Researcher: The target is peptide methionine sulfoxide reductase B6 from Arabidopsis thaliana, and the binder is a nanobody, each numbered sequentially along its chain.

Target: MNTSPKMEMEMKMETKAAPEAGMIKKSNEEWRTVLSPEQFKILREKSIEKRGSGEYVKLFEEGIYCCVGCGNPVYKSTTKFDSGCGWPAFFDAIPGAINRTEERAGLRYEITCTKCDGHLGHVLKNEGFPTPTDERHCVNSVALKFSSAITSQ

Starting nanobody: EVQLVESGGGLVQAGGSLRLFCAASGFSLSDYYVAWLRQAPGKRREWVAMITTRGRTYYADSVKDRFTISRDNAKNTVSLQMNSLKPEDTAIYFCAAVAVRRPRSLSGPRHWGQGTQVTVSS

Predicted structure:
Amino acid sequence: MNTSPKMEMEMKMETKAAPEAGMIKKSNEEWRTVLSPEQFKILREKSIEKRGSGEYVKLFEEGIYCCVGCGNPVYKSTTKFDSGCGWPAFFDAIPGAINRTEERAGLRYEITCTKCDGHLGHVLKNEGFPTPTDERHCVNSVALKFSSAITSQ
Amino acid sequence: EVQLVESGGGLVQAGGSLRLFCAASGFSLSDYYVAWLRQAPGKRREWVAMITTRGRTYYADSVKDRFTISRDNAKNTVSLQMNSLKPEDTAIYFCAAVAVRRPRSLSGPRHWGQGTQVTVSS
Repeated sequence: MNTSPKMEMEMKMETKAAPEAGMIKKSNEEWRTVLSPEQFKILREKSIEKRGSGEYVKLFEEGIYCCVGCGNPVYKSTTKFDSGCGWPAFFDAIPGAINRTEERAGLRYEITCTKCDGHLGHVLKNEGFPTPTDERHCVNSVALKFSSAITSQ
Repeated sequence: EVQLVESGGGLVQAGGSLRLFCAASGFSLSDYYVAWLRQAPGKRREWVAMITTRGRTYYADSVKDRFTISRDNAKNTVSLQMNSLKPEDTAIYFCAAVAVRRPRSLSGPRHWGQGTQVTVSS
């Protein structure tokens, strides 16, 4: 008599924790070899860059913003808007590019890159901006790398 | 003086059409995303549609395939064609300009007009 579901265990998949293909896992020591000290503080230690200091605060060229830690595309320039907050602001992310962790119910969420879990910044909701989502993805410039669109555009 | 002015509202029967206009004076809309929003009595302001500086359009699910937003930079206007109107489309409609090229917009062009009333009777 054998009722073991041992072969079927993979359907449990519960802690398969199977990261999607392309999930980046590095130790903090490894991250320090590929990130600058400031980038490490932002992406791995969840620091916040000084208001108004970021390279991309005033950038409104066509292109894609990628996570600086792993290159994952996270924001398109077409969702960037001027919220007046002193950091780059976007009203929507590339689908599947970020995770949200609630910090203040319904109002404020930490956002992280889905590929490397690097800290990007925060989403604030329901502030009354006339954008499609009424969300402000307030993102550290240091966490991003901008790639210009096709040069002929 | 810098302002946005909505026009084209009115009374229409269900199933009818209206075309709204948003005209800017004192500044150029060509550098702005332009959005339409609406507010029905006793309800929260609702986002309806937006058009980017390059003409990409976005619509709320409730109006998708019935409303069309377009821009005419030469006339410094944005319009909202509203077809197949329903009583639930009854609202004051506002246009707003969203600055996407300015690092600071604390006191830029007023980004809201006074609104235009649309009433859809059954």

What is the site like?

Modeller: It is mostly loops, including target residues Lys80 to Gly84 and Gly128 to Pro132. All structures and outcomes here come from comparing computed predictions, not from measurement.

Researcher: Do glycine in place of the binder's Arg54 and serine in place of its Leu106 strengthen, weaken or preserve binding?

Modeller: They preserve it, by this estimate, so the starting design stays. CDR2 loses its salt bridge to target Glu62, while Ser106 in CDR3 grazes target Glu127. The pose shifts, and binder Tyr33 gains hydrogen bonds to target Asp82 and Ser83, which may compensate.

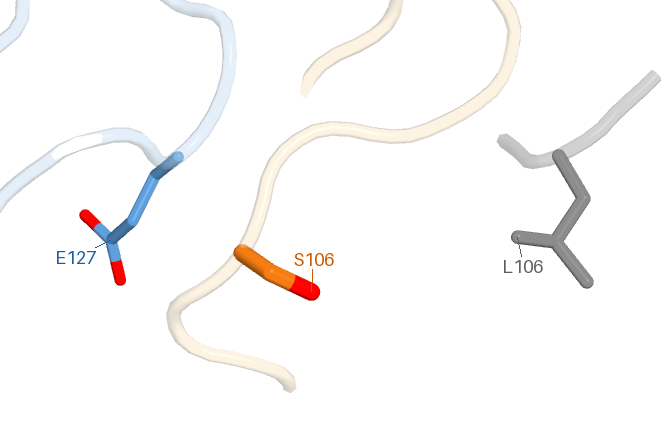
Serine (orange) in place of Leu106 (gray), near target Glu127 (blue). Here and below, any dashes link polar atoms that lie close in one sampled model; the text counts only contacts that most of the models share.

Researcher: Is binding preserved, improved or reduced with histidine in place of Tyr33?

Modeller: Improved, in the prediction, making this the running best. In CDR1, tyrosine hydrogen-bonds to the backbone of target Thr78 and rests against target Phe91. Histidine bonds to the backbone of target Lys80 instead, and the pose shifts. The smaller polar ring may let the nanobody settle more comfortably.

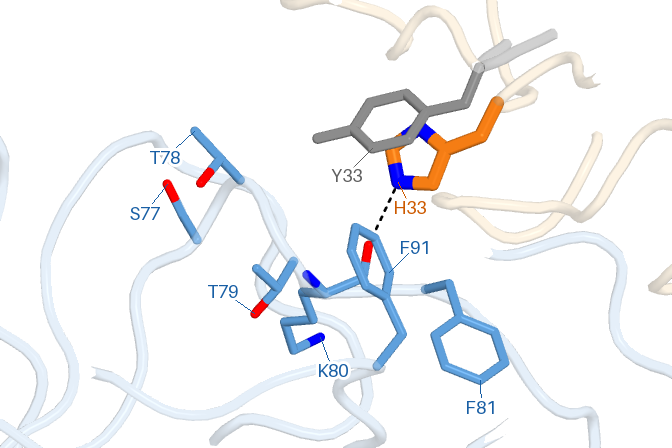
Histidine in place of Tyr33, with target Thr78, Lys80 and Phe91.

Researcher: Is tryptophan in place of Arg110 worth it?

Modeller: Probably not; binding is predicted to fall, so arginine stays. Both CDR3 side chains lie against target Phe129, but tryptophan loses the hydrogen bond to the backbone of target Glu127 and may be too bulky here.

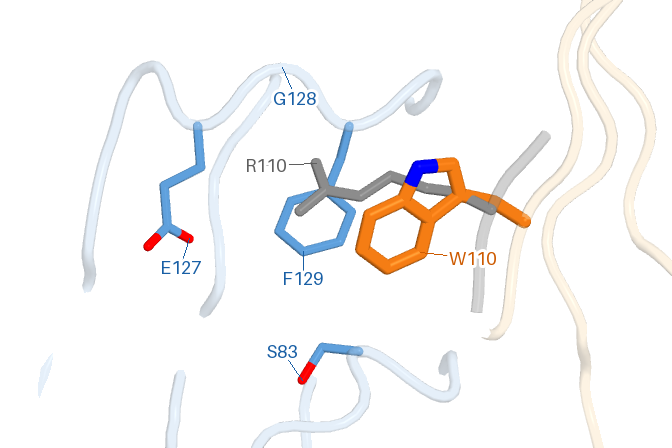
Tryptophan in place of Arg110, with target Glu127 and Phe129.

Researcher: How would the binder fare with threonine in place of Met50, valine in place of Tyr59 and lysine in place of Arg102?

Modeller: Likely far worse than the running best, so none is kept. No reliable pose emerges. Beforehand, Met50 in CDR2 meets target Phe91 and Pro132, while the other two contact little or nothing. Lost hydrophobic packing is plausible, but no single mutation can be blamed.

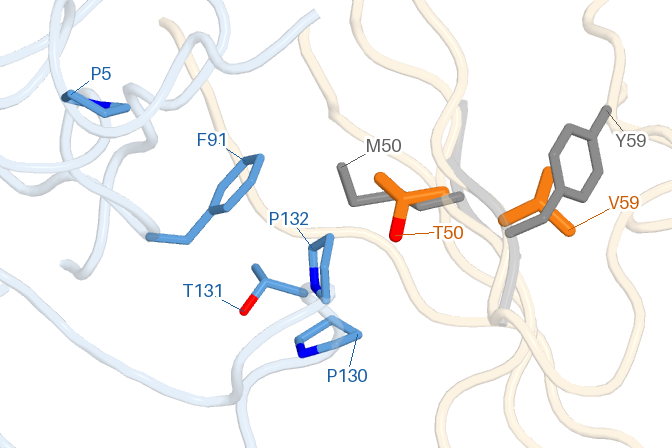
Threonine in place of Met50 and valine in place of Tyr59, with target Phe91 and Pro132.

Researcher: Say whether leucine in place of Val98 raises binding.

Modeller: It does, as modelled, and it carries forward. This CDR3 position touches target Phe81, Phe129 and Pro130 either way, so the longer leucine probably fills that hydrophobic patch more fully. Binder Arg110 also gains contact with target Pro130.

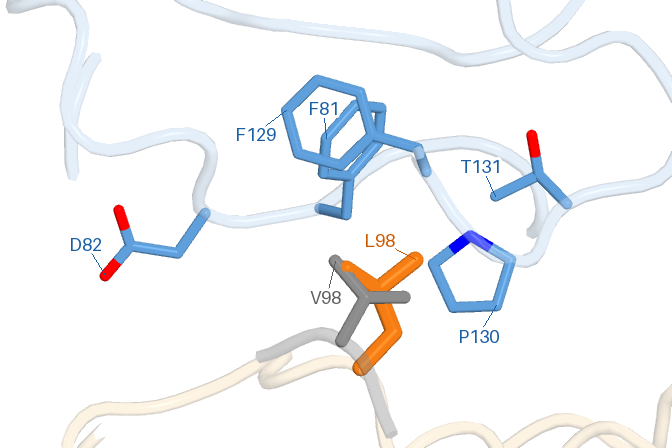
Leucine in place of Val98, with target Phe81, Phe129 and Pro130.

Researcher: Do serine in place of Leu106 and valine in place of Pro109 compromise binding?

Modeller: No, the variant is predicted to match the running best, which stays. In CDR3, position 106 remains free of steady contact, while valine newly reaches target Asp82. An added contact need not bring a gain.

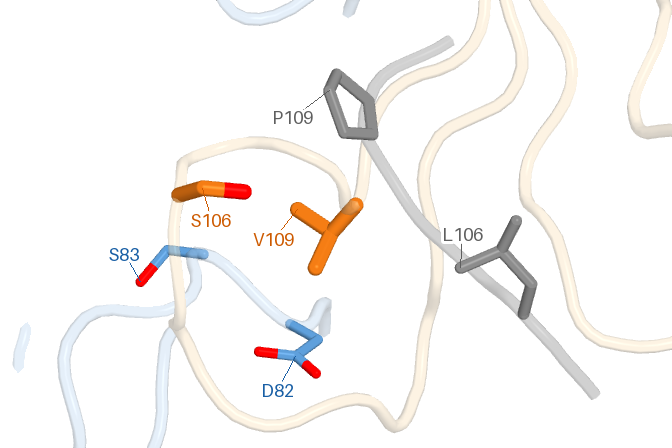
Valine in place of Pro109 and serine in place of Leu106, with target Asp82 and Ser83.

Researcher: What is your estimate for aspartate in place of Ser107, valine in place of Pro109 and valine in place of Arg110?

Modeller: They strengthen binding, by this estimate, and all three carry forward. Position 107 has no steady partner, Val109 meets target Asp82 and Ser83, and Val110 covers target Phe129 as well as Pro130, which arginine already touches. A compact hydrophobic residue may suit those rings, though the credit belongs to the set.

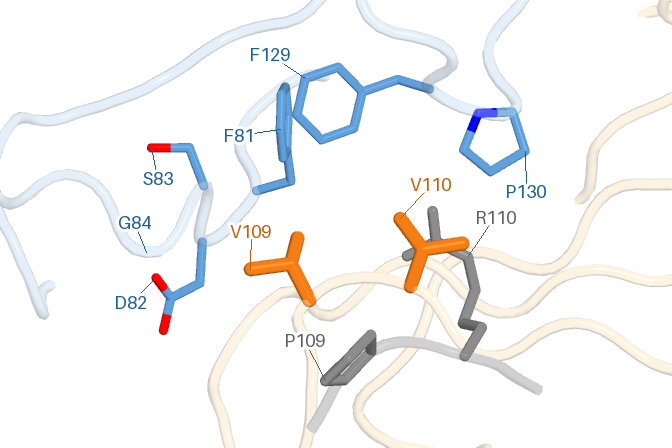
Valine in place of Arg110 and of Pro109, with target Asp82, Ser83, Phe129 and Pro130.

Researcher: Is binding preserved, improved or reduced with leucine in place of Tyr58?

Modeller: Greatly reduced, in the prediction, so tyrosine stays. Its ring in CDR2 lies against target Pro132, whereas the leucine variant cannot be placed with confidence. Aromatic faces pair well with proline, and a branched side chain may be a poor substitute.

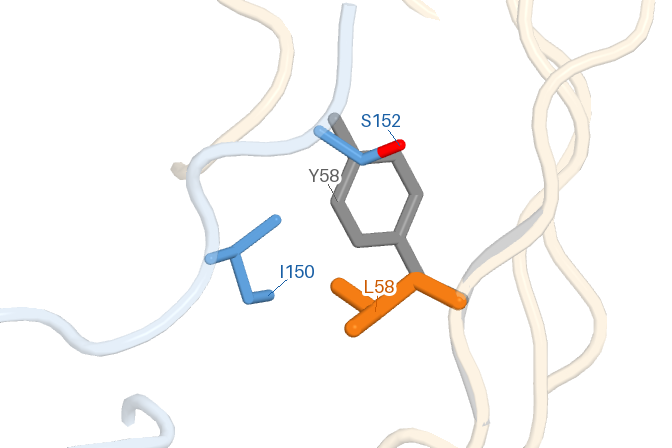
Leucine in place of Tyr58, with target Ile150 and Ser152.

Researcher: Consider threonine in place of Arg54, leucine in place of Pro103 and proline in place of Val109. Worth it?

Modeller: Probably, yes. A gain is predicted, and this becomes the running best. Thr54 still touches target Glu62 but gives up arginine's salt bridge and its hydrogen bond to target Phe60. Position 103 has no steady contact, and Pro109 retains only target Ser83. Elsewhere, binder Tyr58 gains target Phe91 and binder Arg102 gains target Asp82. The mutated residues' own contacts don't explain the gain.

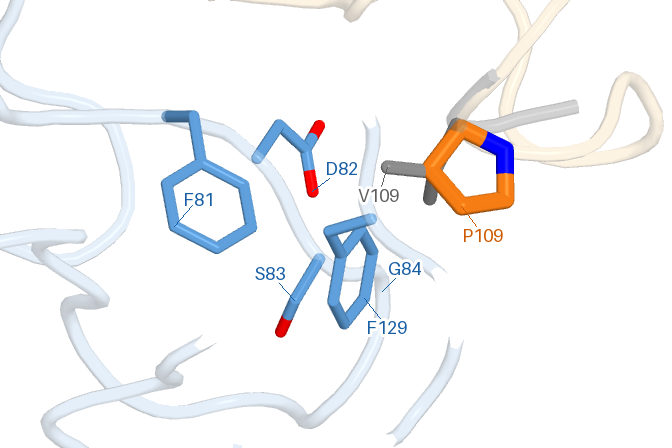
Proline in place of Val109, with target Asp82 and Ser83.

Researcher: How would it fare with proline in place of Ser105 and valine in place of Pro109?

Modeller: Likely slightly better, and both are kept. Position 109 touches target Ser83 either way, and 105 has no steady partner, so the contacts offer no explanation. Proline might stiffen CDR3.

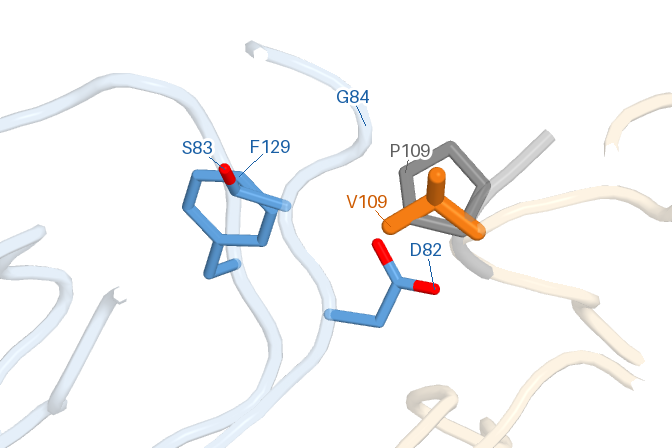
Valine in place of Pro109, with target Asp82, Ser83 and Gly84.

Researcher: Say whether threonine in place of Ser28 and glycine in place of Thr54 raise binding.

Modeller: They don't; predicted binding is flat, and neither is kept. Position 28 in CDR1 stays off the interface. Glycine loses the contact with target Glu62, but binder Arg56 no longer sits near the like-charged target Lys76, so the effects may cancel.

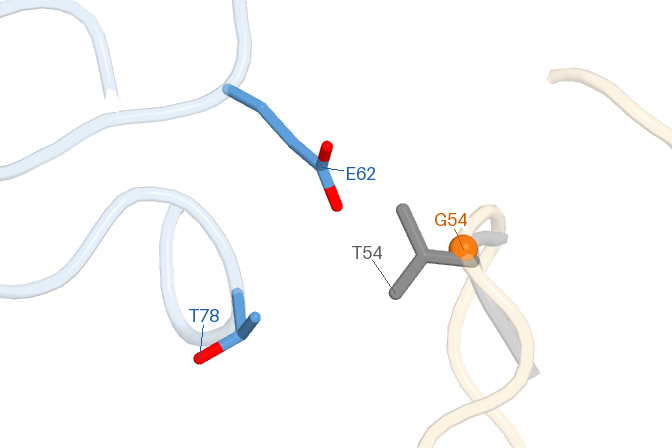
Glycine in place of Thr54, with target Glu62 and Thr78.

Researcher: Does serine in place of Leu106, alone, compromise binding?

Modeller: No, it is expected to match the running best, which keeps leucine. Neither side chain holds a steady contact, consistent with the unchanged outcomes of the earlier variants carrying this mutation.

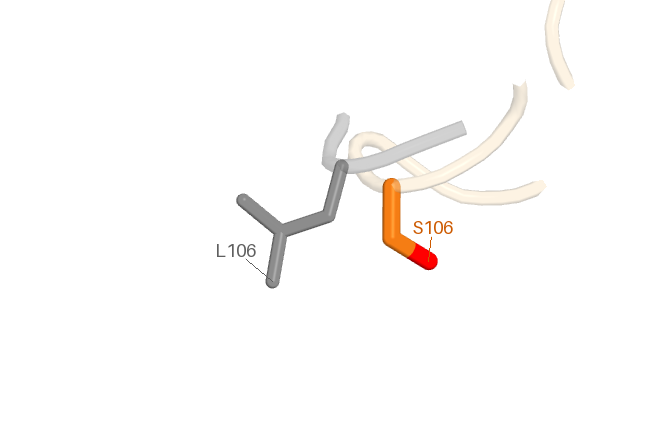
Serine in place of Leu106, with no target residue close enough to show.

Researcher: What is your estimate for tryptophan in place of Ala96, histidine in place of Arg102 and tyrosine in place of Val109?

Modeller: They weaken binding greatly, by this estimate, and are dropped. Tryptophan meets target Pro130, as alanine does, but may crowd it, and binder Val110 loses that contact. Histidine trades the salt bridge with target Asp82 for a backbone hydrogen bond. Tyrosine touches target Asp82 and Gly84 instead of Ser83. Any of these CDR3 mutations could contribute.

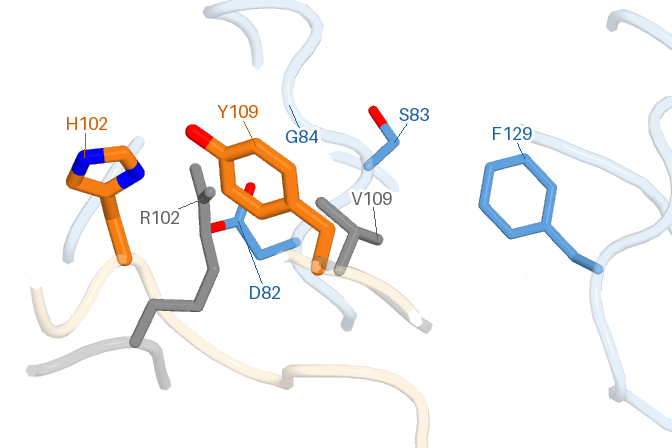
Tyrosine in place of Val109 and histidine in place of Arg102, with target Asp82, Ser83 and Gly84.

Researcher: Is binding preserved, improved or reduced with alanine in place of Val109?

Modeller: Reduced, as computed, so valine stays. Valine rests on target Ser83, while alanine only brushes it and neighbouring Asp82. A methyl group is probably too short to support this loop.

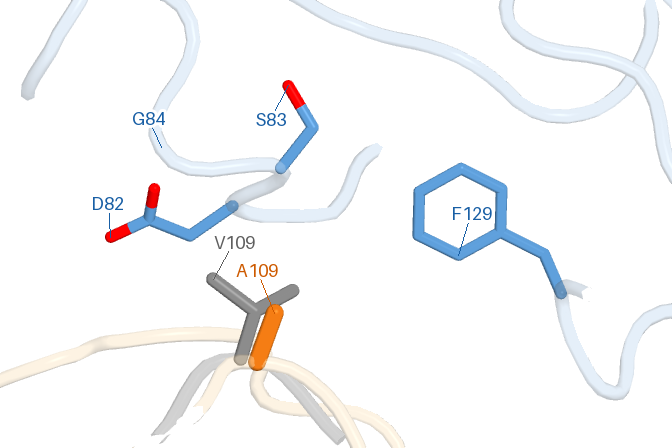
Alanine in place of Val109, with target Asp82 and Ser83.

Researcher: Is asparagine in place of Val109 worth it?

Modeller: Not for binding; no change is expected, and valine stays. Asparagine hydrogen-bonds to the backbone of target Asp82 and Ser83, which may make up for valine's lost packing.

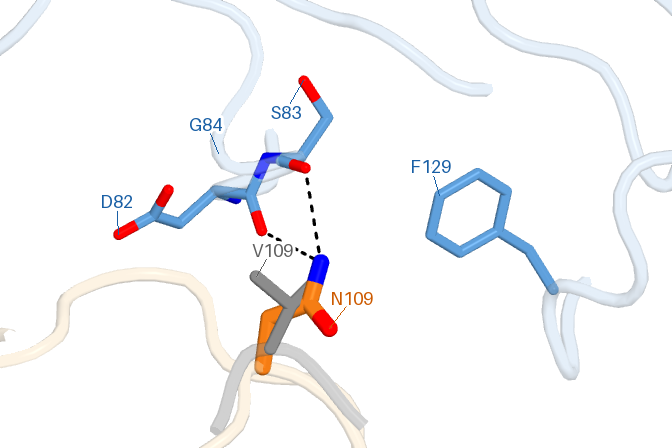
Asparagine in place of Val109, with target Asp82 and Ser83.

Researcher: Which design is best overall?

Modeller: The one carrying His33, Thr54, Leu98, Leu103, Pro105, Asp107, Val109 and Val110, predicted to bind far better than the start, in a confident pose.

Its sequence: EVQLVESGGGLVQAGGSLRLFCAASGFSLSDYHVAWLRQAPGKRREWVAMITTTGRTYYADSVKDRFTISRDNAKNTVSLQMNSLKPEDTAIYFCAALAVRRLRPLDGVVHWGQGTQVTVSS

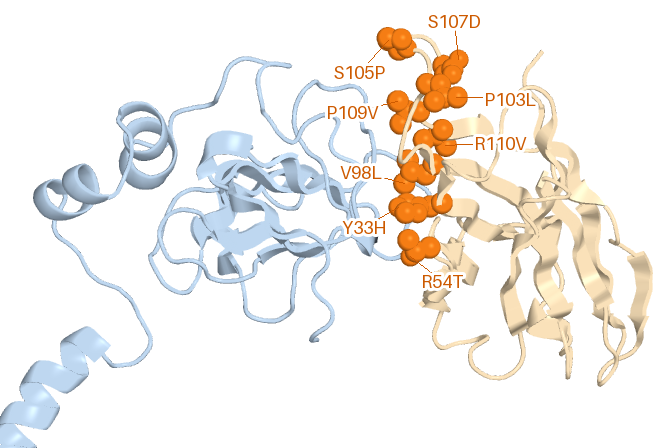
The final complex, with the target pale blue, the binder pale orange and side chains that differ from the start as orange spheres.

Researcher: What does this target want from a binder?

Modeller: The predictions favor hydrophobic cover for its phenylalanines and prolines. Binder Leu98 meets target Phe81 and Phe129. Binder Ala35, Leu37, Ala96, Val110 and Trp112 surround target Pro130, while binder Trp47, Met50 and the aromatic Tyr58 cover target Pro132.

Along the polar loop, they favor histidine at binder position 33, bonding to the backbone of target Lys80. Target Asp82 takes a backbone hydrogen bond from binder Ala99 and a salt bridge from binder Arg102. Binder position 109 suits a medium-sized residue, such as valine or asparagine, that reaches target Ser83. A salt bridge to target Glu62 appears dispensable.

In the binder, they argue against leucine at 58, alanine at 109 and tryptophan at 110. Shortening Met50 or enlarging Ala96 is also suspect, though that evidence comes only from combined mutations.